Designing a minibinder against a PIN family toxin

A phenylalanine, the first of an adjacent pair, offers its ring to the binder at this site on a putative PIN family toxin from Katanobacteria, the toxin component of a toxin-antitoxin system. The target shown may be only one domain of the protein.

Target sequence: MISATPGNPLNIVLDTNIIISSIFFGGNPEKIIRLTLKKKFNPYISPPIINETLEVLYKKFSFSKELLNQVDKKIKSNFQVVYPLEKIHVLKDEPDNRILETAVAGNCAIIVSGDKEMLKLKKYKNIRILTASEFLKETID

Starting minibinder, 63 residues: GKKKKKKKEKRKRDLIKFLEKALARWKKAAENDGNDSMYSFIVKILQSALKESKKRLRKSFRD

Computed backbone of the complex, before any changes:
């Protein structure tokens, strides 16, 4: 397994539920975000994933527009934002295709997701799809 | 009716308890892992969301 080092961290994508869980539910998603903040991983994100995250915060957690703007800015300053050019249609759930597109555009090694349809794919090109638990086990020795 | 209003109030109280638990975790993380600006930002947004949720609960009780 490839282990991340401070001088060459792995490029990763966190799906929306991992990002939300890292803030509100704890556990392995929280550990991943904390390691990312310590520069152990290079997180990549795209506008569709940002917008989905903001929509969840608005609808389920009652964030105000002002707070959503602050979150948007903070994500953009801590995640590498990419604008995928290739459209991918391999998954039935179109938002999941946006996750694949982001990982391709970011030259990412790993997508971290709890979504069963994403996990069934296991791999897209050279991009591995792992649960938060699997990701931590494989990347943290 | 009254049952629907009680259910909405319970959901608001549950959200408040949930945010309080998340805030406590992140405050502890900030103490243990240093004062990175992202840790303080997460604490700030949880504090703001908690304040807003408590305000909304108080308004629903007044109505």
């Amino acid at each position: 397994m490839i282990s991340a080092t401070p001088g060459n961290p792995l490029n990763i994508v966190l799906d929306t539920n991992i990002i939300i869980s890292s803030i509100f539910f704890g556990g392995n998603p929280e550990k991943i975000i904390r390691l990312t903040l310590k520069k152990k991983f290079n997180p990549y994100i795209s506008p569709p994933i940002i917008n989905e995250t903001l929509e969840v915060l608005y609808k389920k957690f009652s964030f105000s527009k002002e707070l959503l703007n602050q979150v948007d800015k903070k994500i953009k300053s801590n995640f590498q934002v990419v604008y995928p050019l290739e459209k991918i249609h391999v998954l039935k759930d179109e938002p999941d295709n946006r996750i694949l597109e982001t990982a391709v555009a970011g030259n990412c090694a790993i997508i971290v997701s709890g979504d069963k349809e994403m996990l069934k794919l296991k791999k897209y090109k050279n991009i591995r799809i792992l649960t938060a638990s699997e990701f931590l086990k494989e990347t943290i020795d | 009716g009254k049952k629907k209003k009680k259910k909405k109030e319970k959901r608001k109280r549950d959200l408040i308890k949930f945010l309080e638990k998340a805030l406590a975790r992140w405050k502890k993380a900030a103490e243990n892992d240093g004062n990175d600006s992202m840790y303080s930002f997460i604490v700030k947004i949880l504090q703001s969301a908690l304040k807003e949720s408590k305000k909304r609960l108080r308004k629903s009780f007044r109505d």

All structures and outcomes here come from comparing computer predictions, not from measurement.

That ring is the target's Phe24. The binder approaches with two helices and initially sets Phe18, Leu19, Ala22 and Leu46 against it. Each round changes the best design so far and is compared with it.

The first round, A22L/W26P/A29W/R56S, ranks far lower. The binder can no longer be placed with confidence. Originally its Ala22 touches the target's Phe24, while Trp26 hydrogen-bonds to the backbone of Ile23 and rests against Glu30, Ile33 and Arg34. Proline cannot donate that bond and tends to break helices, making it a plausible culprit, though the changes are not tested apart.

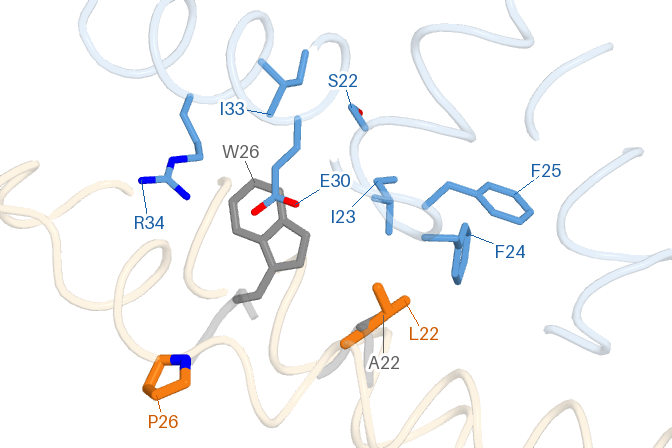
W26P and A22L, overlaid on the earlier pose near target Ile23, Phe24 and Glu30, with old side chains gray, new ones orange and target residues blue. These views use one predicted model apiece and draw its polar contacts as dashes; the text goes by what most predictions agree on, which may be fewer bonds.

R56K is predicted to be harmless. Arginine and lysine alike only graze the target's Ser62 from the second helix, so there seems little to lose.

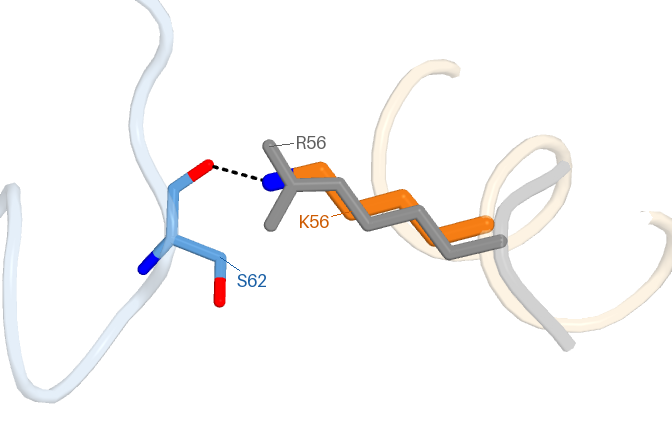
R56K beside target Ser62.

With I45V, the ranking holds steady. Valine is one carbon smaller but reaches the same target residues, Phe63, Leu67 and Val71. This hydrophobic patch apparently accepts either branched side chain.

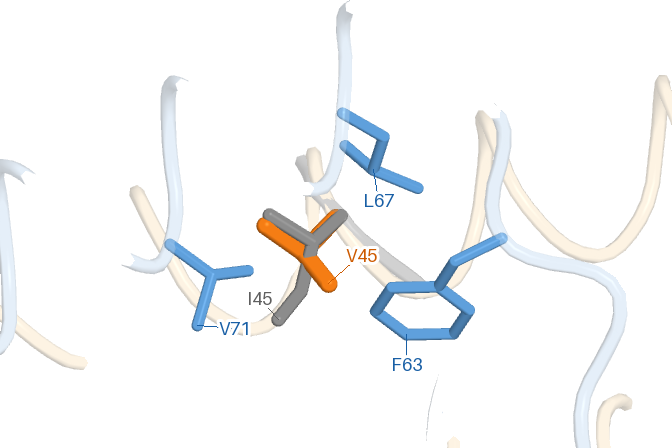
I45V with target Phe63, Leu67 and Val71.

R56T leaves predicted affinity essentially unchanged. The short threonine gives up the glancing touch on target Ser62, again suggesting that position 56 contributes little in this pose.

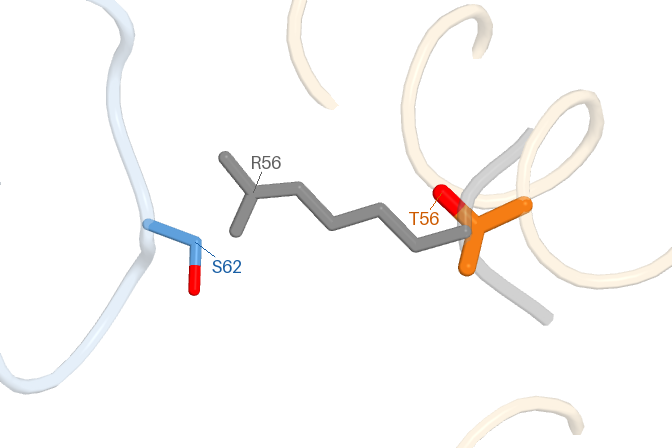
R56T near target Ser62.

R25K/D36E/F41E/K44R ranks lower, and its placement is uncertain. In the starting binder, Arg25 bonds to the backbone of target Phe24 and forms a salt bridge with Glu30, while Phe41 lies against Gln70, Val71 and Lys74. Weakening the arginine's bonds or putting a charge in place of the ring could each be costly, but blame cannot be assigned.

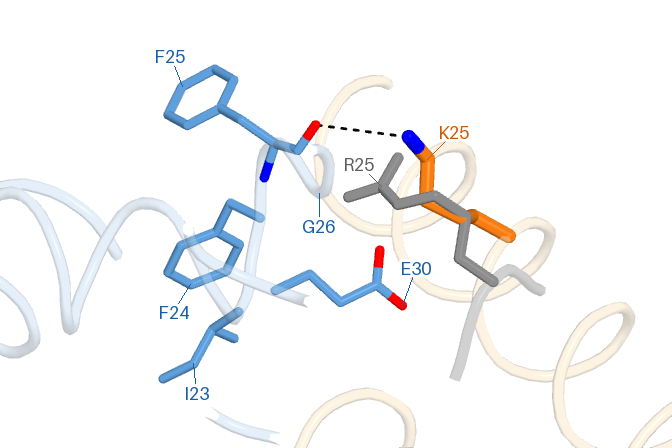
R25K with target Phe24, Glu30 and their neighbors.

F41Y makes no real difference to the ranking. Tyrosine keeps the contact with target Lys74 but leaves Gln70 and Val71. Elsewhere, binder Arg56 gains a bond to the backbone of Ser62, perhaps offsetting that loss.

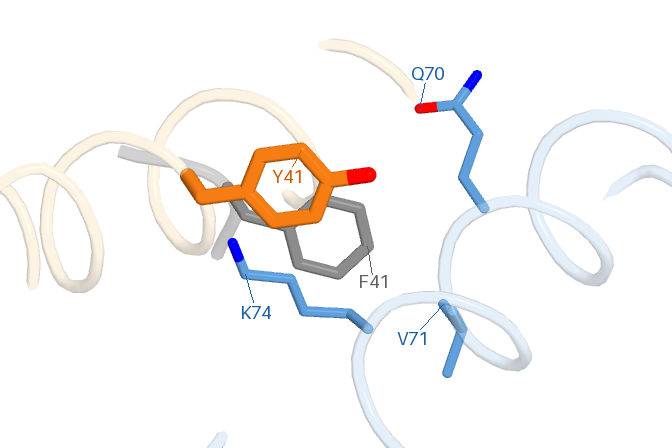
F41Y with target Gln70, Val71 and Lys74.

M38Y brings a large increase in predicted affinity and becomes the best design so far. Near the start of the second helix, methionine touches the target's Leu37 and Lys74. Tyrosine instead packs against Ile33, Arg34 and Leu37 and hydrogen-bonds to both the side chain and backbone of Ser22. A broad ring tipped with a hydroxyl probably suits this mix of nonpolar surface and polar partners. The interface also rearranges: binder Asp36 pairs with target Arg34, and Tyr39 bonds to Glu30 as Arg25 loses its salt bridge there.

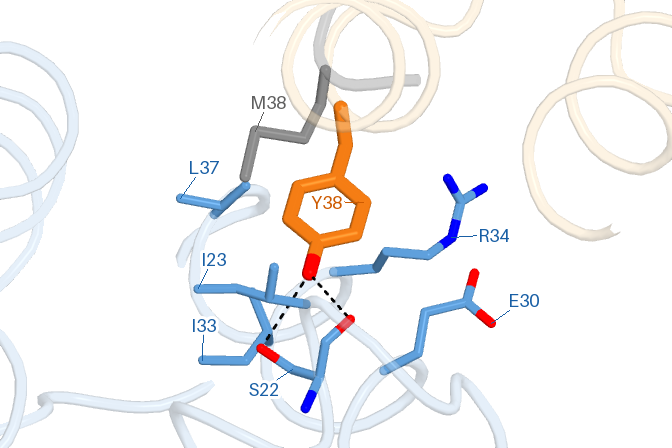
M38Y with target Ser22, Ile33, Arg34 and Leu37, the old binder overlaid on the new pose.

F18Y is predicted to be harmful. Either ring, projecting from the first helix, meets the target's Phe24, Phe25 and Phe61, so the contacts do not explain the drop. The added hydroxyl may sit poorly among these nonpolar rings in this pose.

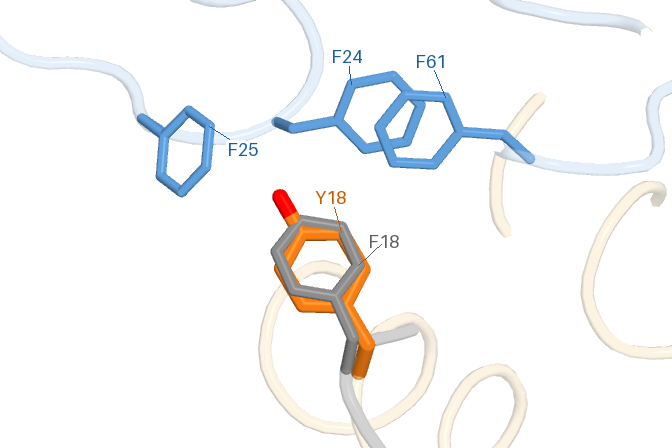
F18Y with target Phe24, Phe25 and Phe61.

Predicted affinity decreases with R56F. In the design carrying Tyr38, Arg56 hydrogen-bonds to target Ser62, whereas phenylalanine finds no lasting contact. Binder Ile45 also leaves Leu67. The earlier replacements may have been tolerated because the arginine then had no such bond to lose.

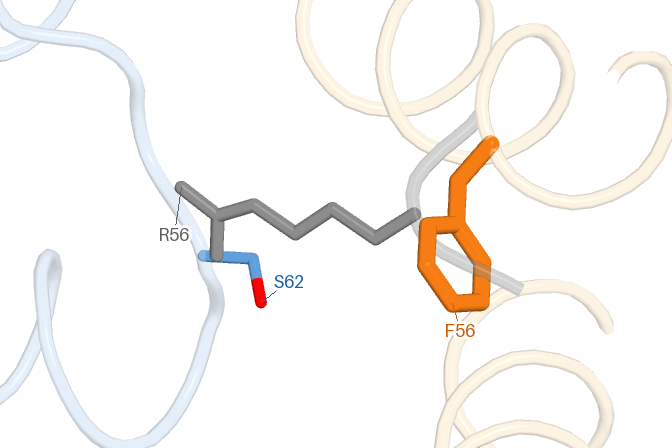
R56F near target Ser62.

K51D ranks higher and is carried forward. Neither residue at this second-helix position touches the target consistently, although binder Tyr38 gains packing against Ser22. Reducing the binder's strong positive charge might help beside a lysine-rich target, but direct contacts offer no explanation.

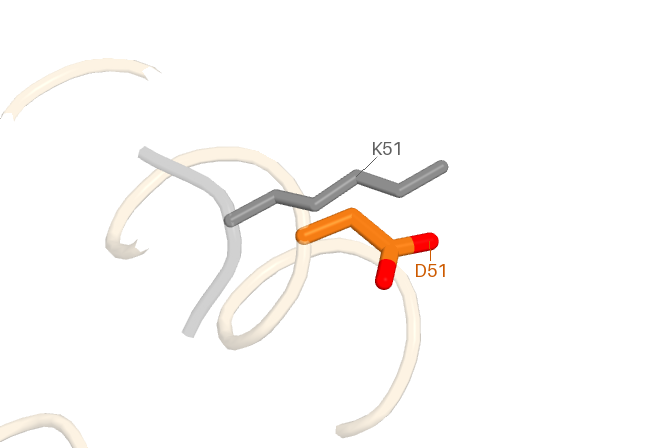
K51D, with no target residue close enough to draw.

S37D has no appreciable effect on predicted affinity. Both serine and aspartate stay clear of the target, so added negative charge is evidently not enough at every position.

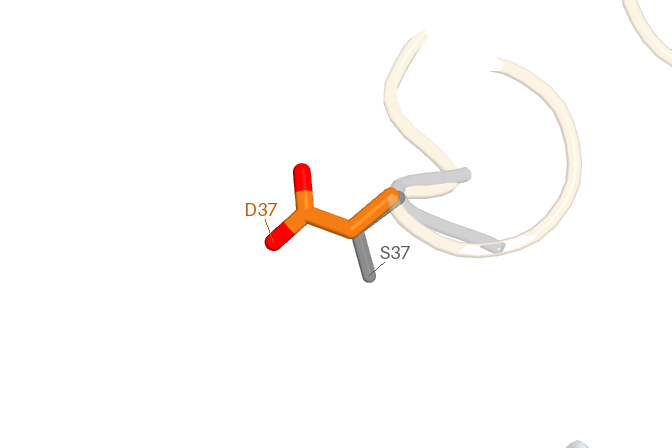
S37D, with no target residue within drawing range.

L15V lowers the ranking. Leucine on the first helix now leans on the target's Phe61, and so does valine. Being shorter and less suited to helices, valine may make that contact less well.

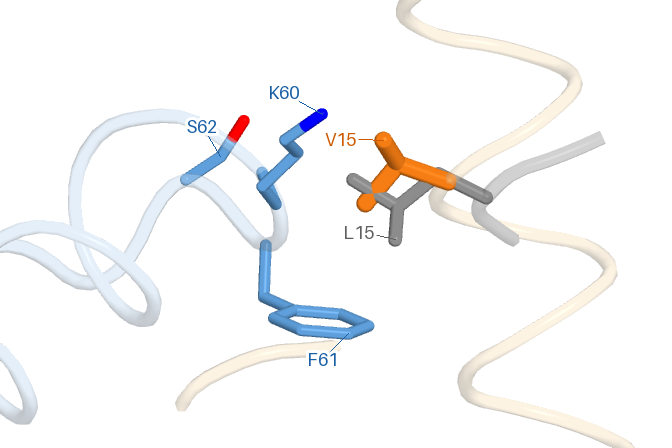
L15V with target Lys60, Phe61 and Ser62.

For A29L, predicted affinity decreases. Leucine reaches from the first helix to the target's Glu30, where alanine has no stable contact, but binder Tyr38 loses its packing on Ser22 and Arg34. The new contact may come at the expense of better ones.

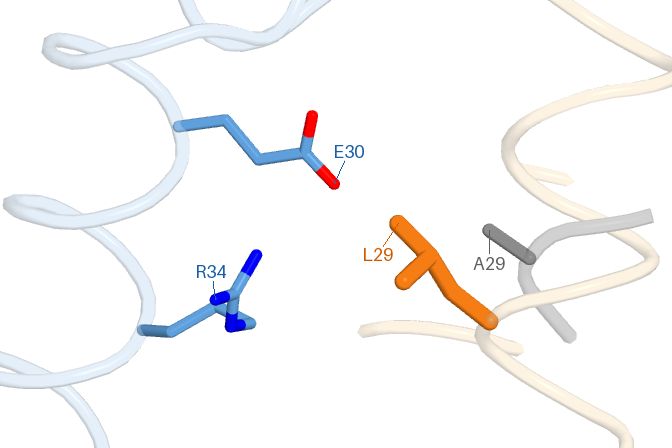
A29L with target Glu30 and Arg34.

K44R is predicted to be harmless. Lysine by now only brushes the target's Gln70, and arginine makes no sustained contact, so little appears to be at stake.

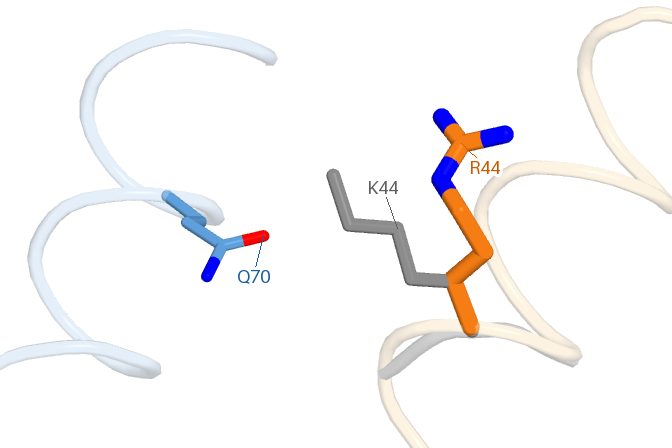
K44R near target Gln70.

The design with F41L ranks lower. Phenylalanine covers target Val71 and Lys74, and leucine retains only Lys74. Tyrosine lost Val71 without penalty in the starting design, so that loss alone is an incomplete explanation. An aromatic ring may matter here, or the cost may lie elsewhere: despite some new contacts, binder Tyr38 stops packing on Ser22 and Arg56 loses its bond to the Ser62 backbone.

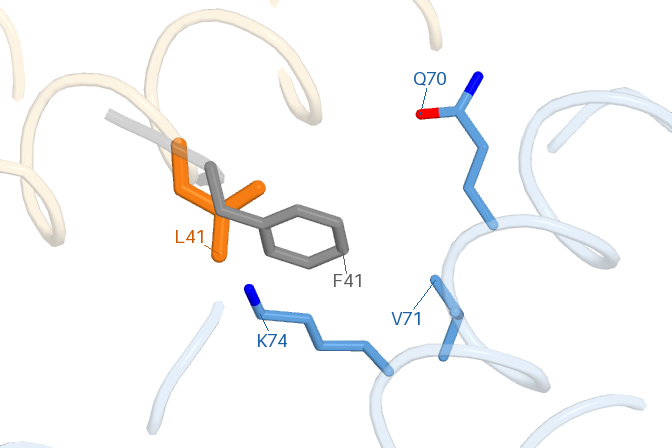
F41L with target Gln70, Val71 and Lys74.

R11F/A29L/D36N/I42W is predicted to be helpful, and all of these changes are kept. Where binder Ile42 touches only target Ile23, tryptophan spans Ile23 and Val71. Phe11 skims Lys60 and Ser62, Leu29 meets Glu30, and the binder's loop gives up the salt bridges from Asp33 and Asp36 to Arg34. Wider hydrophobic coverage by Trp42 is an attractive explanation, but it is never tested alone. A29L by itself was unfavorable, so it is either outweighed or better accommodated here.

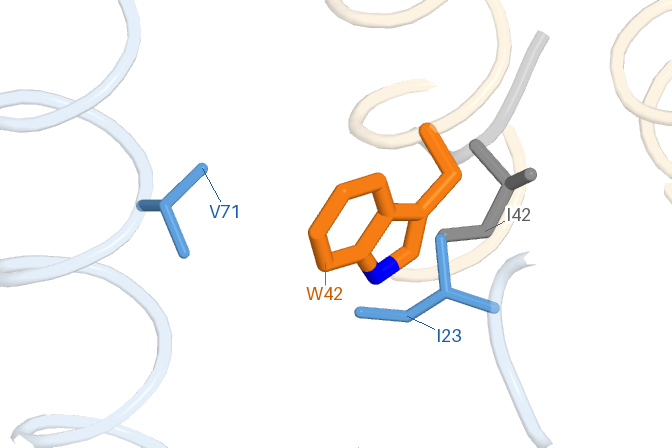
I42W with target Ile23 and Val71.

On this new background, F18Y ranks about the same. Tyrosine keeps target Phe25 but leaves Phe24 and Phe61, and binder Glu52 leaves Leu67. These losses do not explain why the earlier penalty disappears; the effect of the hydroxyl seems to depend on the surrounding design.

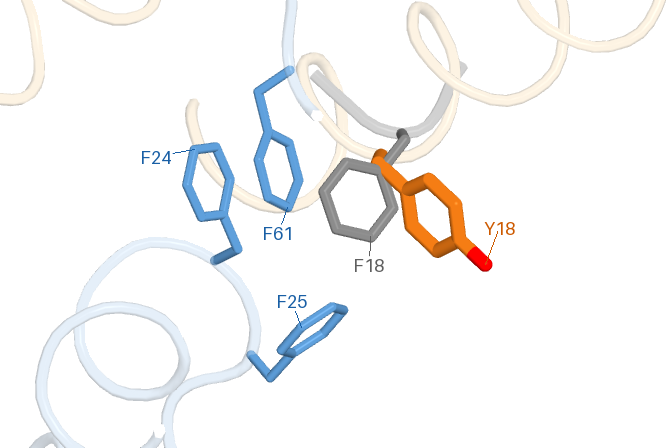
F18Y with target Phe24, Phe25 and Phe61.

The best design overall carries R11F/A29L/D36N/M38Y/I42W/K51D. It ranks far higher than the start, and its interface is predicted with confidence.

Final sequence: GKKKKKKKEKFKRDLIKFLEKALARWKKLAENDGNNSYYSFWVKILQSALDESKKRLRKSFRD

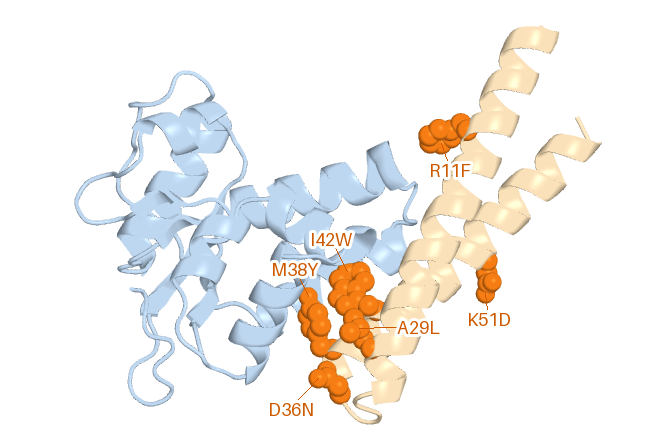
The final complex, with the target pale blue, the binder pale orange and side chains that differ from the start as orange spheres.

The predictions favor a binder that covers the target's hydrophobic surface and adds hydrogen bonds around it. On the first helix, Leu15 and Phe18 serve the aromatic cluster of target Phe24, Phe25 and Phe61. Binder Arg25 and Trp26 bond to the backbone around Ile23, and Arg25 again pairs with Glu30, though neither is tested alone.

On the second helix, tyrosine at 38 is the clearest gain, finally resting on target Ile33, Leu37 and Asn78. An aromatic ring is favored at 41, Trp42 bridges target Ile23 and Val71, and nonpolar residues at 45, 46 and 49 cover Phe63 and Phe24. Aspartate is preferred to lysine at 51, and Arg56 supplies a bond to target Ser62.

The predictions discourage valine at 15, leucine at 41, phenylalanine at 56 and leucine at 29 on its own, while tyrosine at 18 offers no gain. Proline at 26 and glutamate at 41 are suspect, although each appears only alongside other changes.